The target was hemoglobin subunit zeta from Pelobates: MVLQDSERALIQTFCDKIAPKADALGVEIMERYANAYPQITDYFKKPDSSINKPVMIGHGGKLLISFGDAIKNYDNLKCSLGSLTDLHLNTHNVSREPYKLLNHSILITFAVNFSPEFKNYQMENAWRKFLDEIACVMTSKN

The starting binder was a nanobody, numbered here sequentially along its chain: QVQLQESGGGLVQAGGSLRLSCAASGSDISGYDVGWYRQAPGKQREFVAISGPDWEFYAGSVKGRFTISRDNAKNTVYLQMNSLEPEDTAVYYCNVLVGGEAYWGQGTQVTVSA

Computed backbone of the complex, before any changes:
Amino acid sequence: MVLQDSERALIQTFCDKIAPKADALGVEIMERYANAYPQITDYFKKPDSSINKPVMIGHGGKLLISFGDAIKNYDNLKCSLGSLTDLHLNTHNVSREPYKLLNHSILITFAVNFSPEFKNYQMENAWRKFLDEIACVMTSKN
Amino acid sequence: QVQLQESGGGLVQAGGSLRLSCAASGSDISGYDVGWYRQAPGKQREFVAISGPDWEFYAGSVKGRFTISRDNAKNTVYLQMNSLEPEDTAVYYCNVLVGGEAYWGQGTQVTVSA
């Protein structure tokens, strides 16, 4: 699934709206994702095995900023995505389903917070394609 | 606007089975994410299962016992619930993300007796 030029433009414009709110949106994303997939907390444990919740919820903001970088460098998506490797990756053995669930959590968060701007079939479909491509790159074998 | 109607709930003995339906009207939900959630009295709503266009995901507590499926011709998503336990007692809700908006159904009661 490769983005058309119009889809790239939609995503770029929407990323500009996300950037000032990335921290708050990231919290919402990670809380939604962790509710559906509690095993994600294993990636954010402190040495005493308690959950480092501030680091976990802060990761969502980094994801959103990284999407802006990824769309700017869309022709070289794999290199752009290197900074996203920490959350729940084993690049040789990670199944795609946890990434698809993350993508759903992102789309819902956009729908809730950007009603006029995101309430649009073309915008949702562009983001779904982009997020699916990111998940495919992040789960592909070397 | 999308409207969702859950059905198929009821009273069943532990170990029994039920099939829930989430029928959508107002928009075609094929190709979009449809989720099942549940809420027991006095508890927060929790995730049960989700069906995407070519993927699915289950909460750990229901994996292996529940199966989500679609009938796109009927614009309907199903939740087959096998090996039901009293802990599965809740109101079950479906939702769909379509057209950039999330819609929720009214819910259907599932009660599992010991």
């Amino acid at each position: 699934m490769v983005l058309q030029d119009s889809e790239r433009a939609l995503i770029q414009t929407f990323c500009d709206k996300i950037a000032p709110k990335a921290d708050a949106l990231g919290v919402e994303i990670m809380e939604r994702y962790a509710n559906a997939y509690p095993q994600i907390t294993d990636y954010f444990k402190k040495p005493d095995s308690s959950i480092n919740k501030p680091v976990m919820i802060g990761h969502g903001g980094k994801l959103l900023i990284s999407f802006g970088d990824a769309i700017k460098n869309y022709d070289n998506l794999k290199c752009s995505l290197g900074s996203l490797t920490d959350l729940h990756l084993n690049t040789h053995n990670v199944s795609r389903e946890p990434y698809k669930l993350l993508n759903h959590s992102i789309l819902i968060t956009f729908a809730v917070n950007f009603s006029p701007e995101f309430k649009n079939y073309q915008m949702e479909n562009a983001w779904r394609k982009f997020l699916d491509e990111i998940a495919c790159v992040m789960t592909s074998k070397n | 606007q999308v409207q969702l109607q859950e059905s198929g709930g009821g009273l069943v003995q532990a170990g029994g089975s039920l099939r829930l339906s989430c029928a959508a009207s107002g928009s075609d939900i094929s190709g979009y994410d449809v989720g099942w959630y549940r809420q027991a009295p006095g508890k927060q709503r929790e995730f049960v299962a989700i069906s995407g266009p070519d993927w699915e995901f289950y909460a750990g507590s229901v994996k292996g016992r529940f199966t989500i499926s679609r009938d796109n011709a009927k614009n309907t998503v199903y939740l087959q619930m096998n090996s039901l336990e009293p802990e599965d007692t809740a109101v079950y809700y479906c939702n769909v993300l379509v057209g950039g908006e999330a819609y929720w159904g009214q819910g259907t009661q599932v009660t599992v007796s010991a």

All structures were computed, and each outcome reflects how a prediction rated the interface, with nothing measured.

Ile50→Phe, in the binder's CDR2, caused a large predicted loss. The isoleucine had rested against target His104, whereas with phenylalanine the nanobody could not be placed reliably on the target. The rigid aromatic ring may have been too bulky for a space that suited a compact, branched side chain.

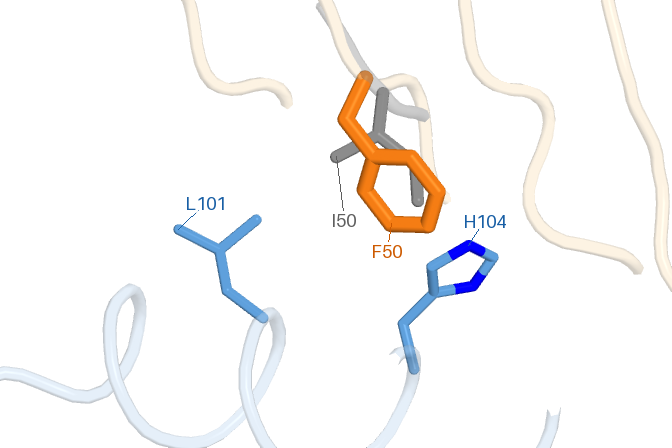
Ile50→Phe beside target Leu101 and His104, with the old side chain in gray, the new one in orange and target residues in blue. Here and below, any dashes link polar atoms that lie close in one sampled model; the description keeps to bonds found in a majority of the models.

With Phe57→His, also in CDR2, the modelled interface improved. Phenylalanine had lain against target Tyr37, Glu97, Pro98 and Leu101. Histidine gave up Pro98 but kept the others, and added hydrogen bonds to Glu97 and the backbone of target Ala36. It probably suited this partly polar patch because it retained a flat ring while offering nitrogens for hydrogen bonding. This variant became the baseline.

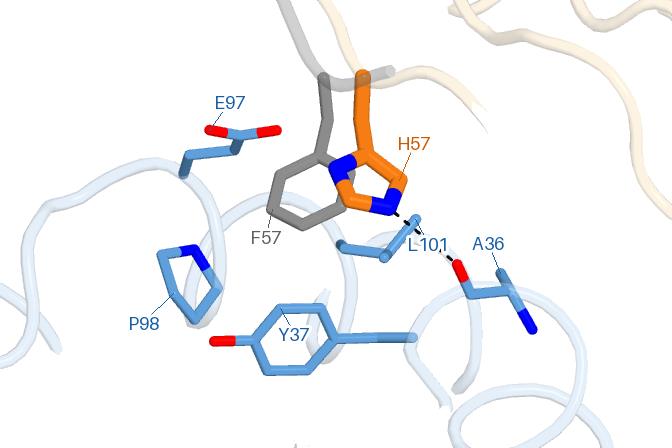
Phe57→His among target Ala36, Tyr37, Glu97, Pro98 and Leu101.

Ile50→Gln sharply reduced predicted binding. No dependable binding mode emerged to take the place of the one in which isoleucine met target His104. Glutamine is slimmer than phenylalanine, so bulk alone seemed an incomplete explanation; the site apparently needed both the shape and the nonpolar character of isoleucine.

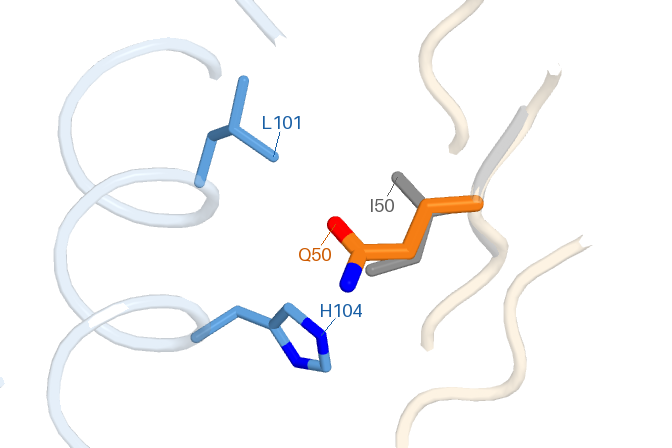
Ile50→Gln, overlaid on the earlier design's pose, near target Leu101 and His104.

Ala102→Leu, in CDR3, brought a predicted gain. In the baseline, alanine only grazed target Ile108 and Ala111, while the longer leucine made firm contact with Ile108. The likely benefit was fuller burial of nonpolar surface on this target helix. Leu102 joined His57 in the baseline.

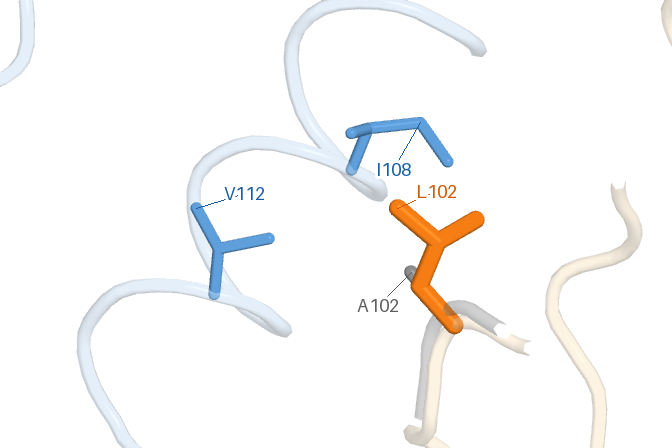
Ala102→Leu next to target Ile108 and Val112.

The modelled interface deteriorated badly with Leu97→Gly in CDR3. The binder's leucine had nestled against target Leu107, Ile108 and Glu124, and without it the position of the nanobody became uncertain. Glycine presumably removed a hydrophobic anchor, and may also have loosened the loop.

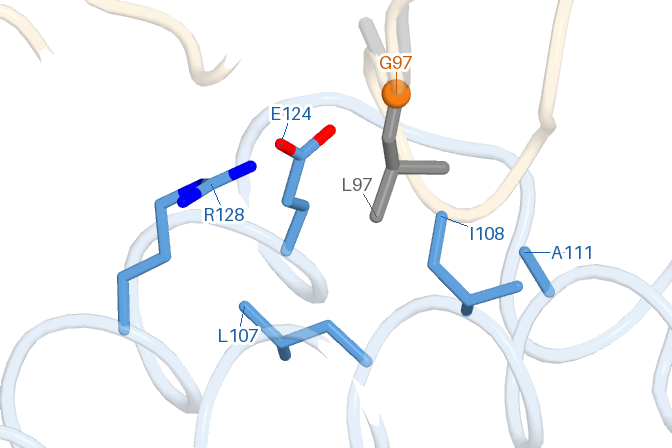
Leu97→Gly, superimposed on the earlier design's pose, with target Leu107, Ile108, Ala111, Glu124 and Arg128.

Gly99→Gln, further along CDR3, produced a large predicted loss. The glycine backbone had formed hydrogen bonds with target Glu124 and the backbone of target Asn120. Glutamine kept the Glu124 bond, lost the one to Asn120 and laid its side chain against target Tyr121. Meanwhile, binder Ser27 and Val98 lost their hold on Tyr121, and binder Tyr32 parted from Glu124. The added side chain seemed to disturb how the neighboring residues fitted.

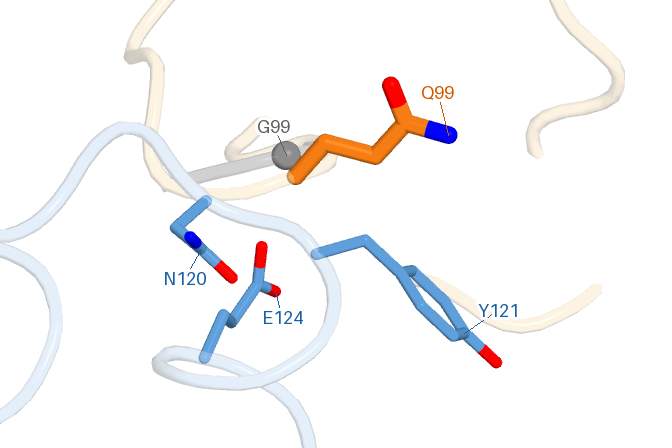
Gly99→Gln beside target Asn120, Tyr121 and Glu124.

Glu56→Asp, in CDR2, left predicted binding essentially unchanged. Both acids had only marginal contact with target Glu97, so shortening the side chain while keeping its charge probably had little to disturb. The baseline retained Glu56.

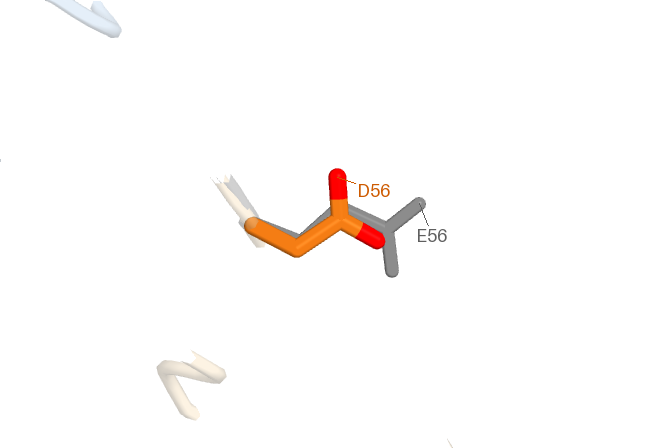
Glu56→Asp, with no target residue near enough to be drawn.

Val98→Thr, in CDR3, also made little difference to predicted binding. Valine had sat against target Tyr121, whereas the similarly shaped but more polar threonine just brushed Tyr121 and Glu124. The close valine contact was apparently dispensable, though the replacement offered no advantage and was not kept.

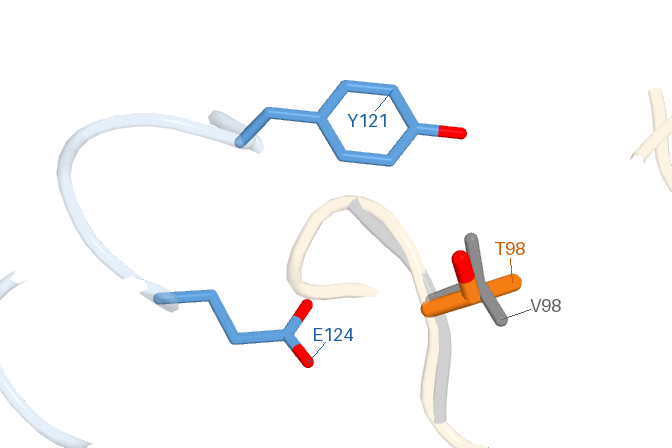
Val98→Thr near target Tyr121 and Glu124.

Leu97→Glu led to a steep predicted loss. Leucine's contacts with target Leu107, Ile108 and Glu124 gave way to a complex with no trustworthy arrangement. A carboxylate would be poorly accommodated between nonpolar residues and another acid. Together with the glycine variant, this suggested that the position needed hydrophobic bulk.

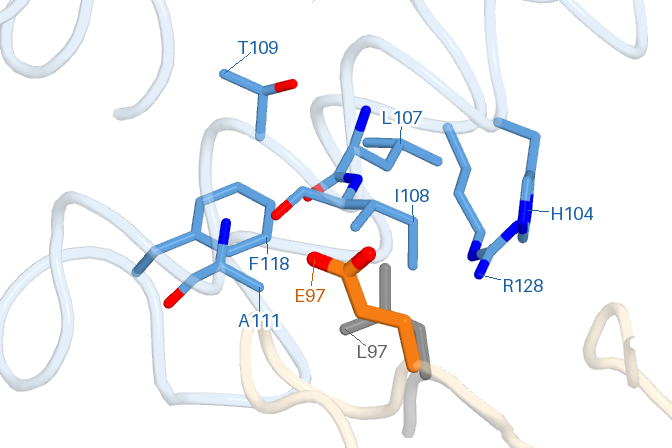
Leu97→Glu, overlaid on the earlier design's pose, amid target residues including Leu107, Ile108, Ala111 and Arg128.

With Gly99→Glu, predicted binding was greatly reduced. Here the backbone bonds to target Asn120 and Glu124 survived, so losing the Asn120 bond could not be the common cause of trouble at this position. Like glutamine, glutamate pressed against target Tyr121, while binder Ser27 and Val98 lost contact with that tyrosine and binder Tyr32 with Glu124. The shared problem was more plausibly the presence of a side chain.

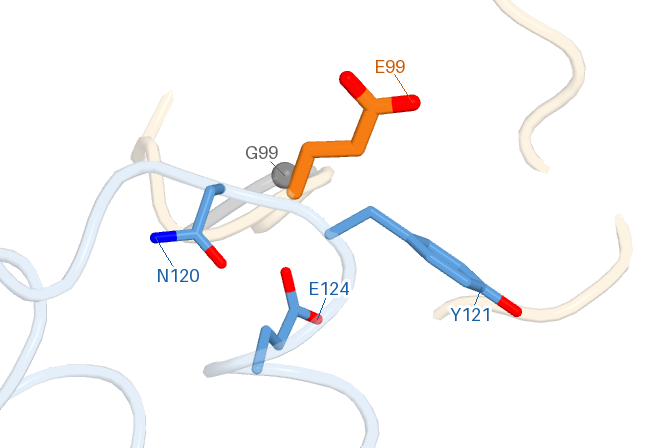
Gly99→Glu alongside target Asn120, Tyr121 and Glu124.

Gly100→Leu, at the adjacent CDR3 position, made the modelled interface deteriorate markedly. Leucine preserved glycine's backbone hydrogen bond to target Glu124 and added contacts with target Phe118, Met123 and Glu124, although binder Ser27 lost its bond to Tyr121. These contacts did not account for so large a loss. The loop may have depended on a backbone conformation that glycine adopts more easily.

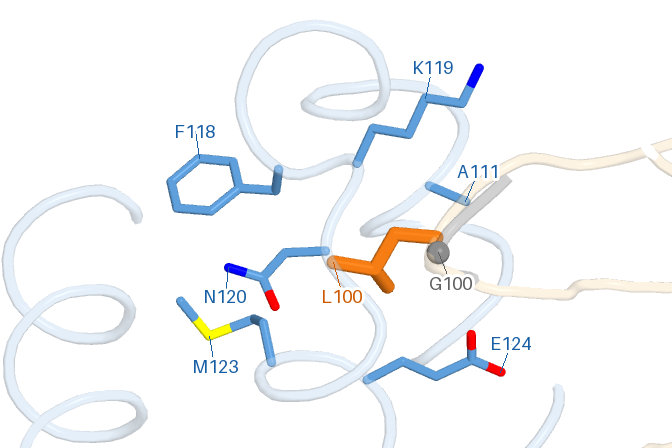
Gly100→Leu among target Ala111, Phe118, Lys119, Asn120, Met123 and Glu124.

A large predicted loss followed His57→Arg in CDR2. Arginine stayed against target Tyr37 and formed a salt bridge with target Glu97, but gave up histidine's bond to the Ala36 backbone and its contact with Leu101. Farther away, binder Ser27 and Tyr32 let go of target Tyr121 and Glu124, respectively. Complementary charge apparently could not substitute for the fit of a compact ring, which both phenylalanine and histidine had supplied.

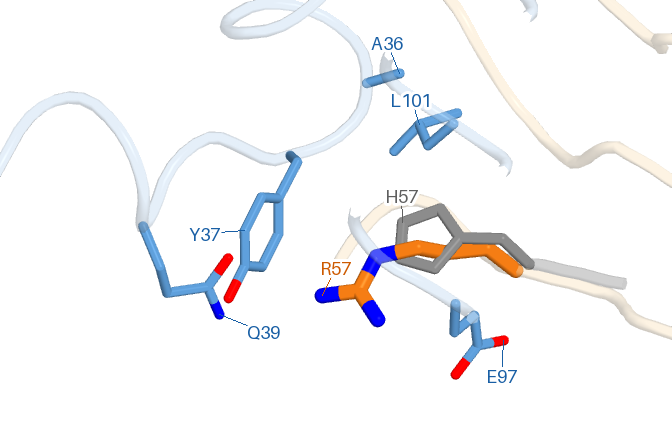
His57→Arg with target Ala36, Tyr37, Gln39, Glu97 and Leu101.

Predicted binding stayed about level with Ser27→Met in CDR1. Serine's hydrogen bond to target Tyr121 disappeared, and methionine found no lasting partner. Binder Tyr32 also lost contact with target Glu124, and binder Asp33 its hydrogen bond to target His104. This tolerance suggested that the loss of the Ser27 and Tyr32 contacts in earlier variants had been more a symptom of poor fit than its cause. Ser27 remained in the baseline.

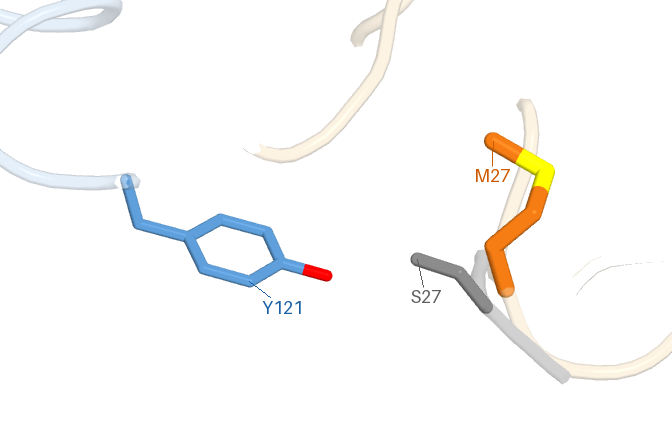
Ser27→Met near target Tyr121.

Gly100→Thr resulted in a severe predicted loss. Where glycine had bonded through its backbone to target Glu124, threonine left the whole binding arrangement in doubt. Since a small polar side chain and a larger nonpolar one had both fared badly, the loop probably needed glycine's flexibility or lack of bulk here.

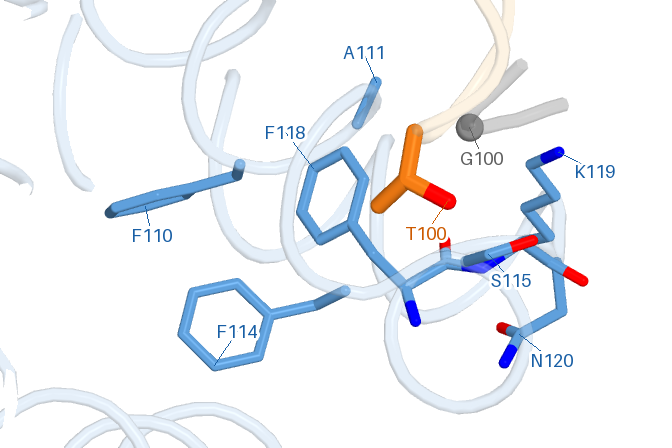
Gly100→Thr, superimposed on the earlier design's pose, near target residues including Ala111, Phe118, Lys119 and Asn120.

Gly99→Tyr reduced predicted binding, though less than glutamine or glutamate had. Tyrosine lay against target Tyr121 and kept the backbone bond to Glu124, but not that to Asn120. Binder Ser27 lost its bond to Tyr121, binder Tyr32 traded target Glu124 for Arg128, and binder Asp33 lost its salt bridge to Arg128. Contact between aromatic rings may have partly offset the cost of adding a side chain, but glycine remained preferable.

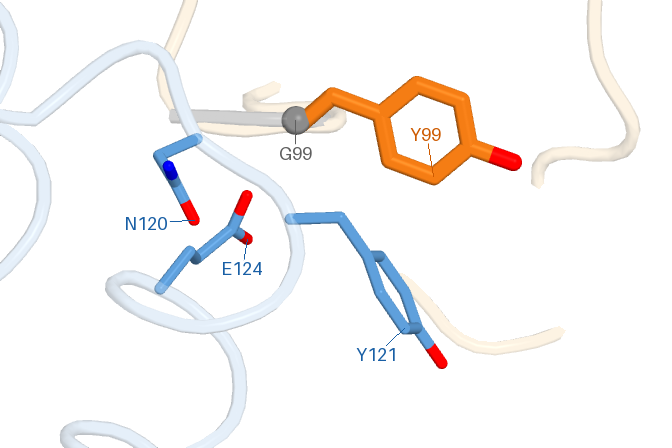
Gly99→Tyr beside target Asn120, Tyr121 and Glu124.

The best design overall carried Phe57→His and Ala102→Leu. It showed a large predicted gain over the starting nanobody, although its modelled interface was only moderately confident.

Its sequence was: QVQLQESGGGLVQAGGSLRLSCAASGSDISGYDVGWYRQAPGKQREFVAISGPDWEHYAGSVKGRFTISRDNAKNTVYLQMNSLEPEDTAVYYCNVLVGGELYWGQGTQVTVSA

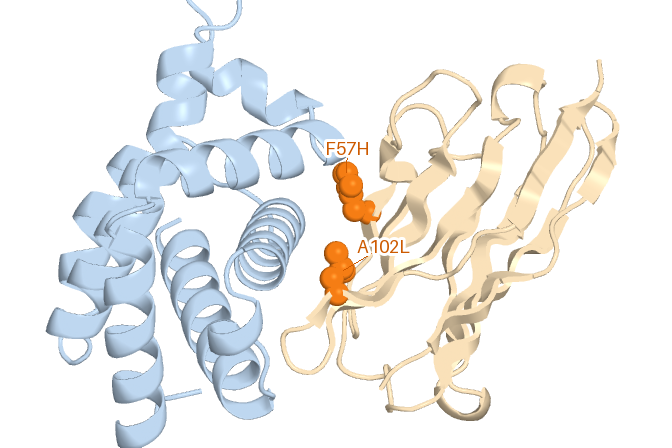
The final complex, with the target in pale blue, the binder in pale orange and the side chains that differ from the start as orange spheres.

Taken together, the predictions favored aliphatic side chains against the target's central helical contacts: binder Ile50 at His104, Leu97 at Leu107 and Ile108, and Leu102 at Ile108. At binder position 57 they favored a compact ring able to form hydrogen bonds with target Glu97 and the Ala36 backbone while touching Tyr37 and Leu101. They also favored glycine at binder positions 99 and 100, where the backbone itself engaged target Asn120 and Glu124. Salt bridges from binder Asp33, Asp54 and Glu101 to target Arg128, Arg96 and Lys119, respectively, were present in the final model but went untested, as did the contacts of binder Phe47 and Trp55. Binder positions 27, 56 and 98 tolerated the replacements tried. The changes to avoid, by these predictions, were an aromatic or polar residue at 50, a missing or acidic side chain at 97, arginine at 57, and side chains on the CDR3 glycines, even when they added contacts.